# Tuning a minibinder against a bacterial DUF488 protein

The target, a bacterial DUF488 domain-containing protein: MRFYTIGVYGSTEQSFFDKLKENKIDTFCDIRQRRGVRGKKYAYVNSLYLQKKLKECGIRYLYVPNLAPTSEIRNIQKKTDKKDNISKSNRVQISKDFELEYKNKVLSTFDFDSFITNLETSSAATNVVLFCVEETAEACHRSIVANALHLKYNNFIKNL

The starting binder, 92 residues long: SLKEEVKAMSKEDLIALNKKLEKILDKRFEEGKAAGKSSEEALHDLKDVYLLMFFIQLLIQYKNGELEDDDEYAIDDEFISEIVELIEEVLQ

Backbone model:
Amino acid sequence: MRFYTIGVYGSTEQSFFDKLKENKIDTFCDIRQRRGVRGKKYAYVNSLYLQKKLKECGIRYLYVPNLAPTSEIRNIQKKTDKKDNISKSNRVQISKDFELEYKNKVLSTFDFDSFITNLETSSAATNVVLFCVEETAEACHRSIVANALHLKYNNFIKNL
Amino acid sequence: SLKEEVKAMSKEDLIALNKKLEKILDKRFEEGKAAGKSSEEALHDLKDVYLLMFFIQLLIQYKNGELEDDDEYAIDDEFISEIVELIEEVLQ
């Protein structure tokens, strides 16, 4: 099973879905706490439209809320961003405090073996993408999840 | 005004509106297909209907006390005005 990551900031609808098709993604894991963005620019990742669009592309959508950061964890990064005077869309890397808290409170209780088993048995998943909105994987918890999967299973990882 | 009507809508009214929008989605998708559009083209033409439904879901969450108070999802006069504009575009 091959894992990918994808963000939305900096993309167009065409470029976003073309990346999924070009890499033959069959399963799309939404790991966001809040499954939408305001405004029209990135509305193609608002969950209602996103699910319909993925279905038309032959891609299975899975919501994985147990991998989402909690509000408290998200606030750690919001405070660091505000202190550094950066926007979420301009962030290039998550803080060490965010990473530590996310690992200790989210990943420590996440059942990776059940997650993998469900992907294999329920969808025969081969190419799985982890999604959150940030432009780079390093700005987002998706990079922490991808690294944890790689360390545990020694599987292919690629940031799209 | 329509803006005041949206502000005054109950949670039940908002849920009913989204059920109506689902029926509009289904009808317009089938109309697009009957007019010769691909499924992808027909879906793409419905983006504003999906956006309106998302905004109505946020408002339902707000009335349930389920919406976090932050700048990204603030329920303010500008947000309500965005909903009004989408209603006018979608429902005429």

The site is rich in positive charge. It includes a target loop carrying R34, G36, R38 and K40, then N46 and a helix bearing L48, Y49, K52 and K53. The binder meets it with helix 3, the following acidic loop and helix 4.

All structures and outcomes here are computed predictions, untested by experiment. Each candidate mutates the baseline, the best binder so far, and is compared with it.

## 1. F54Y

Binder F54, on helix 3, rests against target G36, V37 and N46. The short version for F54Y: likely no change in binding. The added hydroxyl hydrogen-bonds to the G36 backbone, but the binder loop loses salt bridges to target R34 and R74, perhaps cancelling the gain. The baseline stays.

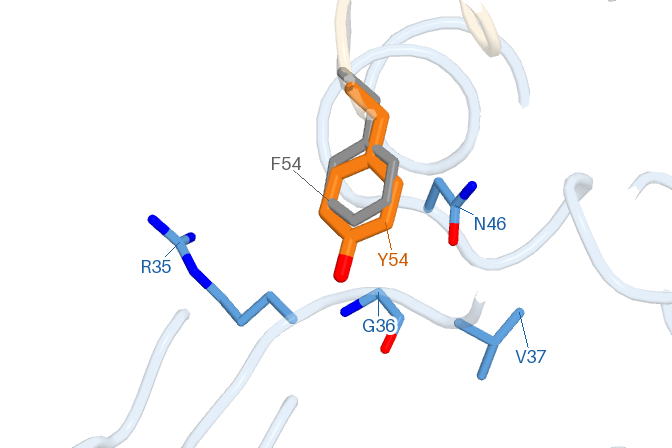
F54Y beside target R35, G36, V37 and N46, with the old side chain gray, the new one orange and target residues blue. These views use one predicted model apiece and draw its polar contacts as dashes; some don't hold up in repeat predictions, and the text doesn't count them.

## 2. E68D

In the binder loop, E68 hydrogen-bonds to target S71 and forms a salt bridge with R74. Honestly, the E68D mutant looks like a wash in the prediction, so it is not kept. The shorter aspartate makes no lasting contact, suggesting that the glutamate's contacts are dispensable here.

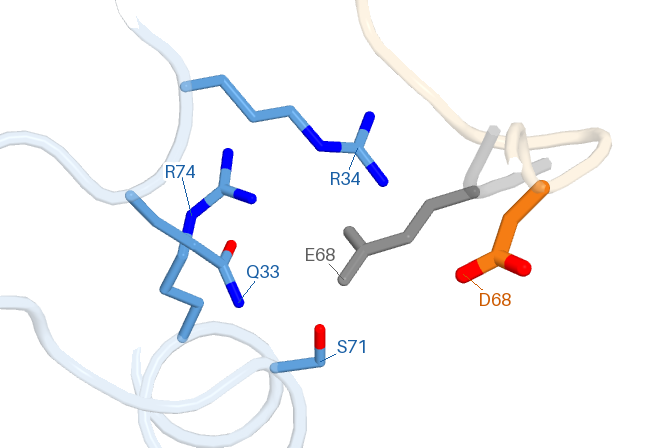
E68D with target Q33, R34, S71 and R74.

## 3. F54I/E72I/E82Q

Binder F54 lies against target G36, V37 and N46. Loop residue E72 pairs with target R34 and K88, and E82, on helix 4, with R38. What happens to predicted binding with F54I/E72I/E82Q is that it falls steeply. The binder has no reliable placement, leaving no new contacts to read. Removing acids from a basic surface may hurt, but no single mutation can be blamed.

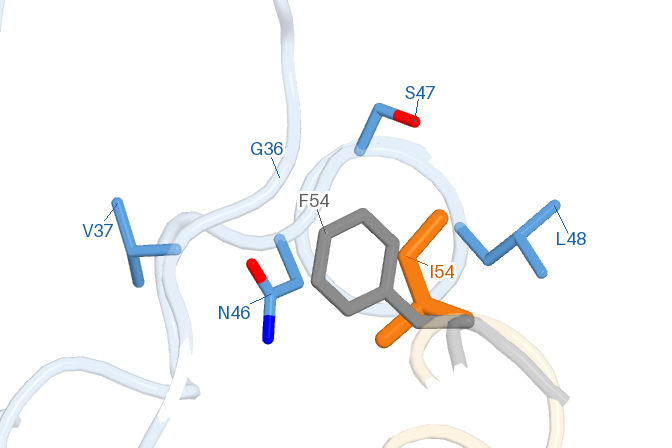
F54I with target G36, V37, N46, S47 and L48.

## 4. L51E

Binder L51, on helix 3, leans on target K40. The L51E variant is one to drop: it is predicted to bind worse. Glutamate only grazes target G39, K40 and A43, forming no salt bridge with the lysine. It probably pays for shedding water without finding a partner.

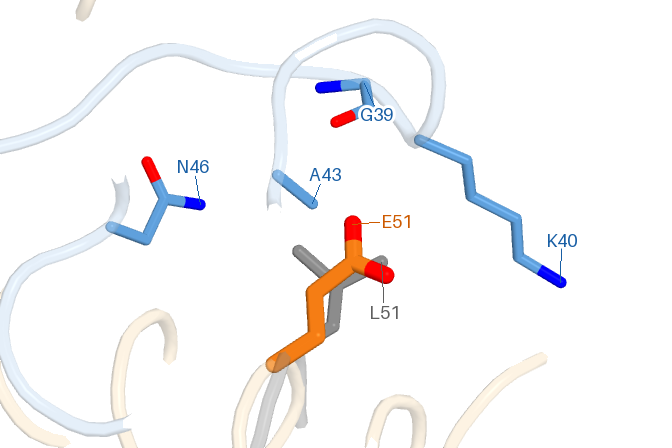
L51E with target G39, K40, A43 and N46.

## 5. D48K

Binder D48, also on helix 3, forms a salt bridge with target K40. The short version for D48K: likely better binding, and a new baseline.

Lysine makes no steady target contact, and binder E89 also loses its bridge to K40. Elsewhere, binder F29 settles against target K52 and E56, and binder S39 hydrogen-bonds to E56. The binder may be seating itself differently, since the local contacts do not explain the gain.

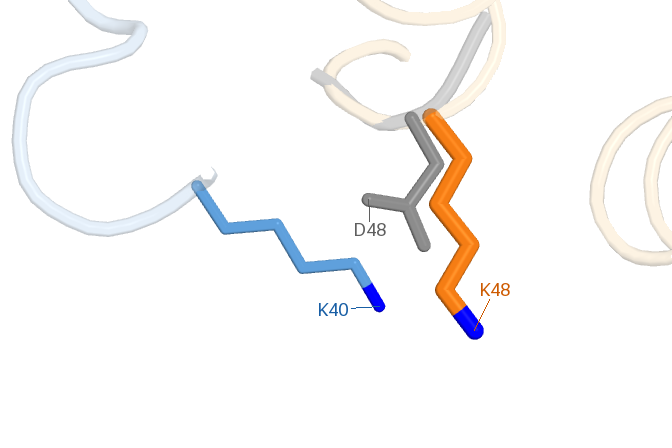
D48K with target K40.

## 6. F29K/E72M/A74G

Binder F29, on helix 2, touches target K52 and E56. In the loop, E72 pairs with target R34 and K88, while the A74 backbone hydrogen-bonds to R38. Honestly, the F29K/E72M/A74G mutant looks like a big step backward for predicted binding. K29 loses hold of the target, M72 merely rests on K88, and G74 keeps the backbone bond. Lost packing, lost charge pairing and a floppier loop could each contribute.

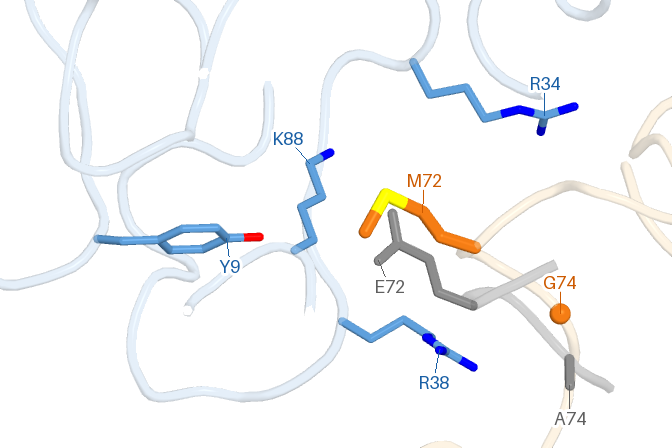
E72M and A74G with target Y9, R34, R38 and K88.

## 7. K47G/F54S/E68D

Binder K47, on helix 3, pairs with target E13 and lies against Y49. Binder F54 covers target G36, V37 and N46, and binder E68 reaches S71, R74 and K78. What happens to modelled binding with K47G/F54S/E68D is that it drops sharply.

G47 makes no stable contact, S54 retains only N46, and D68 pairs with target R34 and R74. Since E68D alone was neutral on the earlier baseline, suspicion falls on the other mutations, which strip side-chain surface and, with glycine, may weaken the helix.

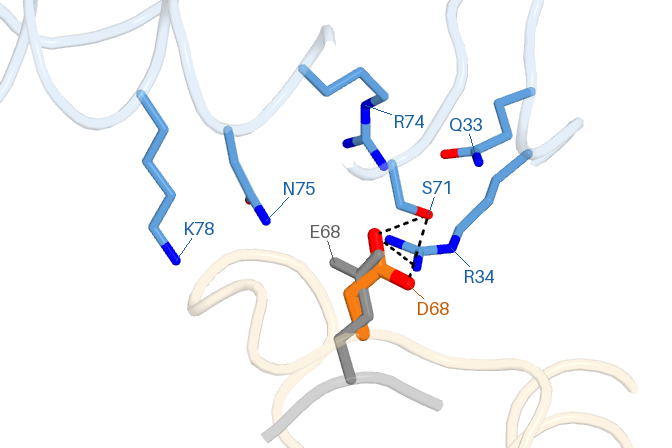
E68D with target Q33, R34, S71, R74, N75 and K78.

## 8. Y50E

Binder Y50, on helix 3, lies across target L48, Y49 and K52. The Y50E variant is another drop, with far worse predicted binding. Glutamate hydrogen-bonds to the target backbone at S47, L48 and Y49, but loses K52. Those bonds apparently cannot replace a broad ring covering a largely nonpolar patch.

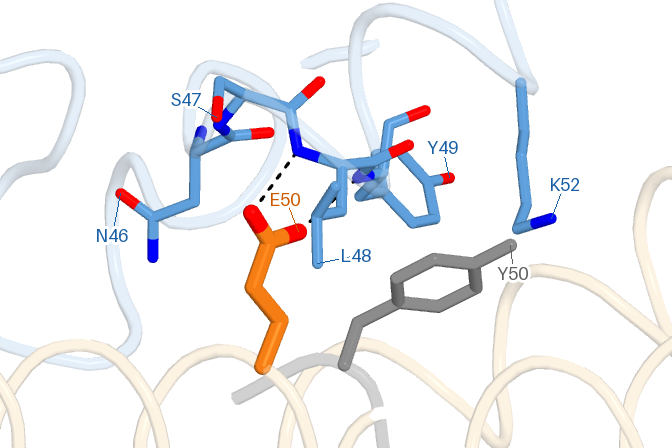
Y50E with target N46, S47, L48, Y49 and K52.

## 9. Y50L/F55L/E68Q

Binder Y50 covers target L48, Y49 and K52, F55 on the same helix touches target R38, and binder E68 engages S71, R74 and K78. The short version for Y50L/F55L/E68Q: likely much worse binding. L50 keeps the same neighbours, L55 loses R38, and Q68 only brushes target R34 and S71. Smaller nonpolar side chains and the missing charge may both matter, but their effects cannot be separated.

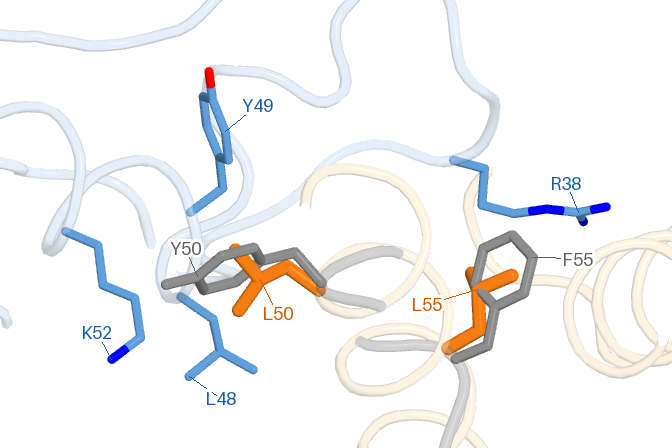
Y50L and F55L with target R38, L48, Y49 and K52.

## 10. L43I/K47L/L51N

Along binder helix 3, L43 touches target K52, K53 and E56, K47 engages E13 and Y49, and L51 leans on K40. Honestly, the L43I/K47L/L51N mutant looks like an improvement in predicted binding. It becomes the baseline, with D48K retained.

I43 keeps target K52 and E56, L47 nestles against A43 and Y49, and N51 hydrogen-bonds to N46. Binder H44 picks up target E13, while binder F29 loses its contacts. Nonpolar packing beside a well-placed amide plausibly helps, though this candidate cannot divide the credit.

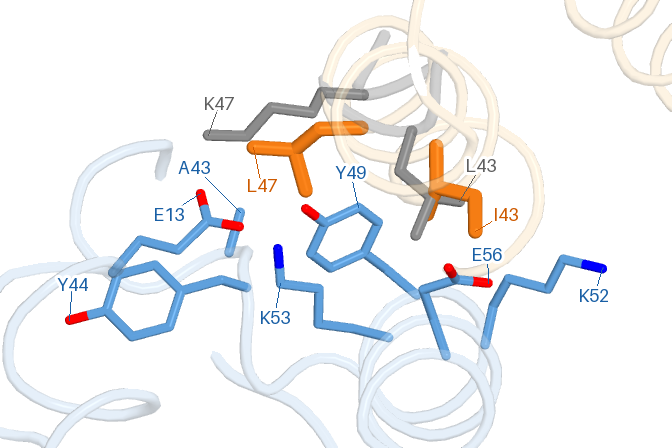
L43I and K47L with target E13, A43, Y44, Y49, K52, K53 and E56.

## 11. F54Y

Binder F54 now sits against target R35, G36, N46 and L48. What happens to predicted binding with F54Y is that it goes up, making this the baseline. Tyrosine keeps those neighbours and hydrogen-bonds to the G36 backbone, while binder D70 gains a salt bridge to target K78. The same G36 bond brought no net benefit in candidate 1, so the mutation's value seems to depend on its surroundings.

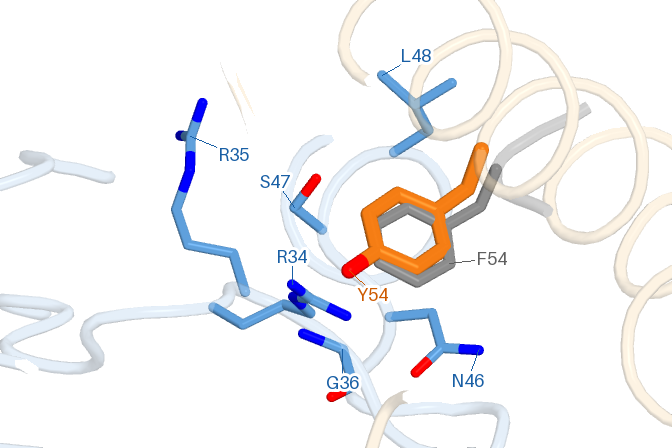
F54Y with target R34, R35, G36, N46, S47 and L48.

## 12. Q57I/D70Y/E78Q

Binder Q57, on helix 3, touches target L48. Loop residue D70 pairs with target R74 and K78, and E78, on helix 4, skims R38. The Q57I/D70Y/E78Q variant is a drop, predicted to bind worse. I57 and Q78 keep their predecessors' contacts, while Y70 hydrogen-bonds to target Q33 and rests on R74. The lost salt bridges are a plausible cause, but D70Y is not tested alone.

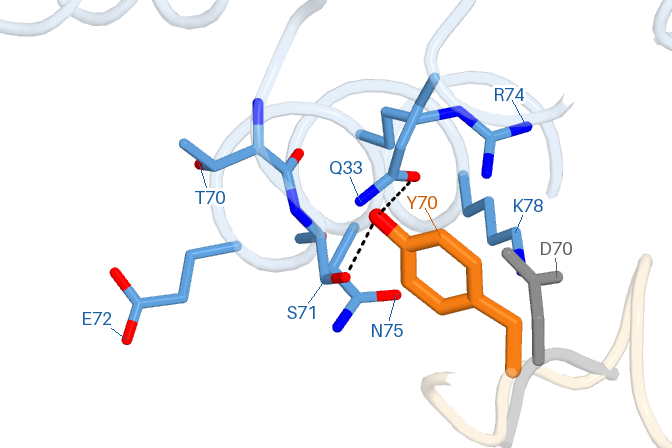
D70Y with target Q33, T70, S71, E72, R74, N75 and K78.

## 13. Y54D

Binder Y54 touches target R35, G36, N46 and L48, and hydrogen-bonds to the G36 backbone. The short version for Y54D: likely no change, so tyrosine stays. Aspartate instead hydrogen-bonds to the backbone of target S47 and L48. Exposed amide groups at a helix's start often welcome a carboxylate, which may compensate for the missing ring.

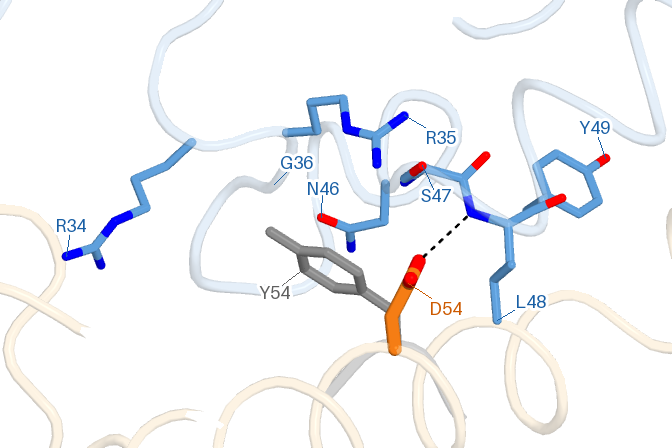
Y54D with target R34, R35, G36, N46, S47, L48 and Y49.

## 14. Y73H

Binder loop residue Y73 lies against target R34 and hydrogen-bonds to it through the backbone. Honestly, the Y73H mutant looks like a wash for computed binding, and the baseline stands. Histidine preserves these contacts and adds a hydrogen bond to target R74. Either ring seems adequate.

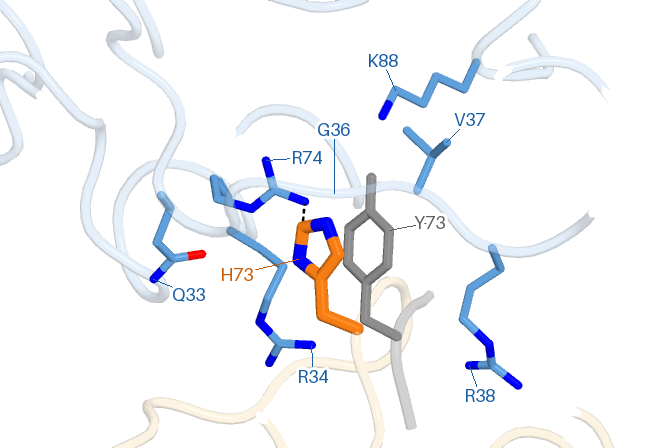
Y73H with target Q33, R34, G36, V37, R38, R74 and K88.

## 15. N51L

Binder N51 hydrogen-bonds to target N46, and N51L restores the starting residue. What happens to predicted binding is that it plunges. Leucine contacts target G39, K40 and A43 but cannot make that bond, and binder Y54 and Q57 both lose target L48. This isolates asparagine's importance in the baseline. With glutamate also faring poorly earlier, a small neutral amide seems best suited here.

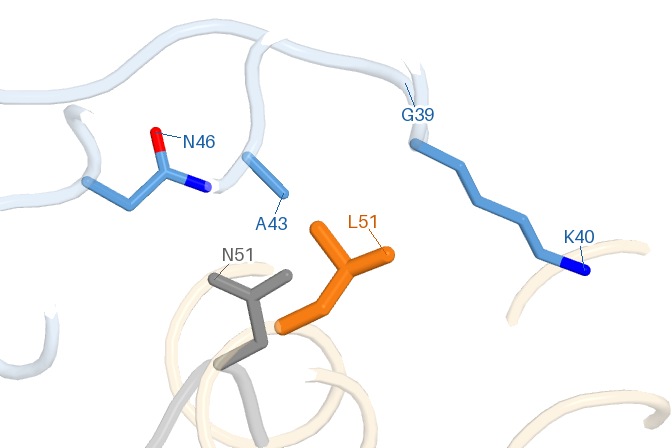
N51L with target G39, K40, A43 and N46.

## 16. I43V

Binder I43 now touches target Y49, K52 and E56. The I43V variant brings no predicted gain or loss, so isoleucine stays. Valine keeps those neighbours and also touches target K53, suggesting that the extra carbon matters little.

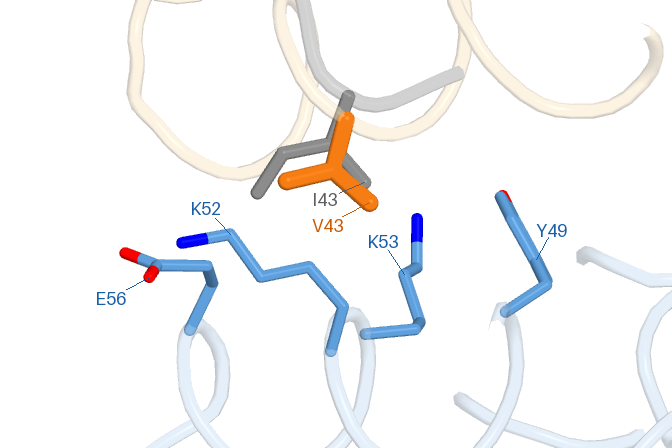
I43V with target Y49, K52, K53 and E56.

## What the predictions favor

The best design is candidate 11, carrying L43I/K47L/D48K/L51N/F54Y. It has a confidently modelled interface and is predicted to bind far better than the start.

Its sequence: SLKEEVKAMSKEDLIALNKKLEKILDKRFEEGKAAGKSSEEAIHDLLKVYNLMYFIQLLIQYKNGELEDDDEYAIDDEFISEIVELIEEVLQ

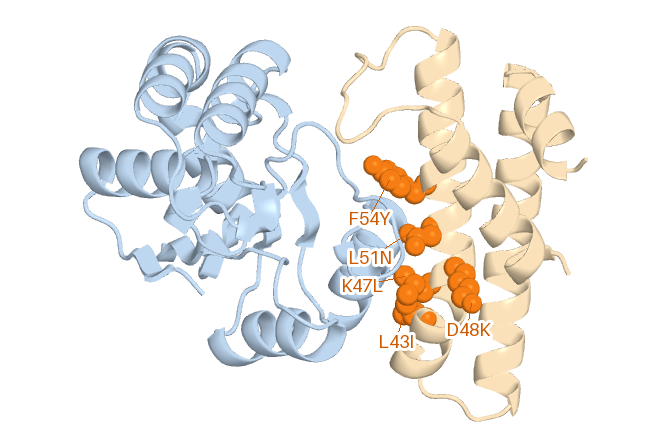
The final complex, with the target pale blue, the binder pale orange and side chains that differ from the start as orange spheres.

On binder helix 3, the predictions most clearly favor Y50 over target L48, Y49 and K52, and N51 hydrogen-bonding to target N46. Binder position 54 accepts tyrosine or aspartate, each bonding to target backbone. Isoleucine or valine serves at 43. Leucine at 47 fits against target A43 and Y49, though it is never tested alone, and lysine beats aspartate at 48 without a steady contact of its own.

The binder loop and helix 4 supply acids for the basic surface: D70 and E72 face target R74, K78 and K88, while D76 and E82 face R38. Candidates that remove D70, E72 or E82 fare worse, although always with other mutations present. There appears to be room for aspartate at binder position 68 and histidine at 73.

The predictions argue against glutamate at binder position 50 or 51, leucine at 51, and shrinking several helix 3 side chains together. Even on this positively charged target, an acid seems to need the right position and partner to earn its place.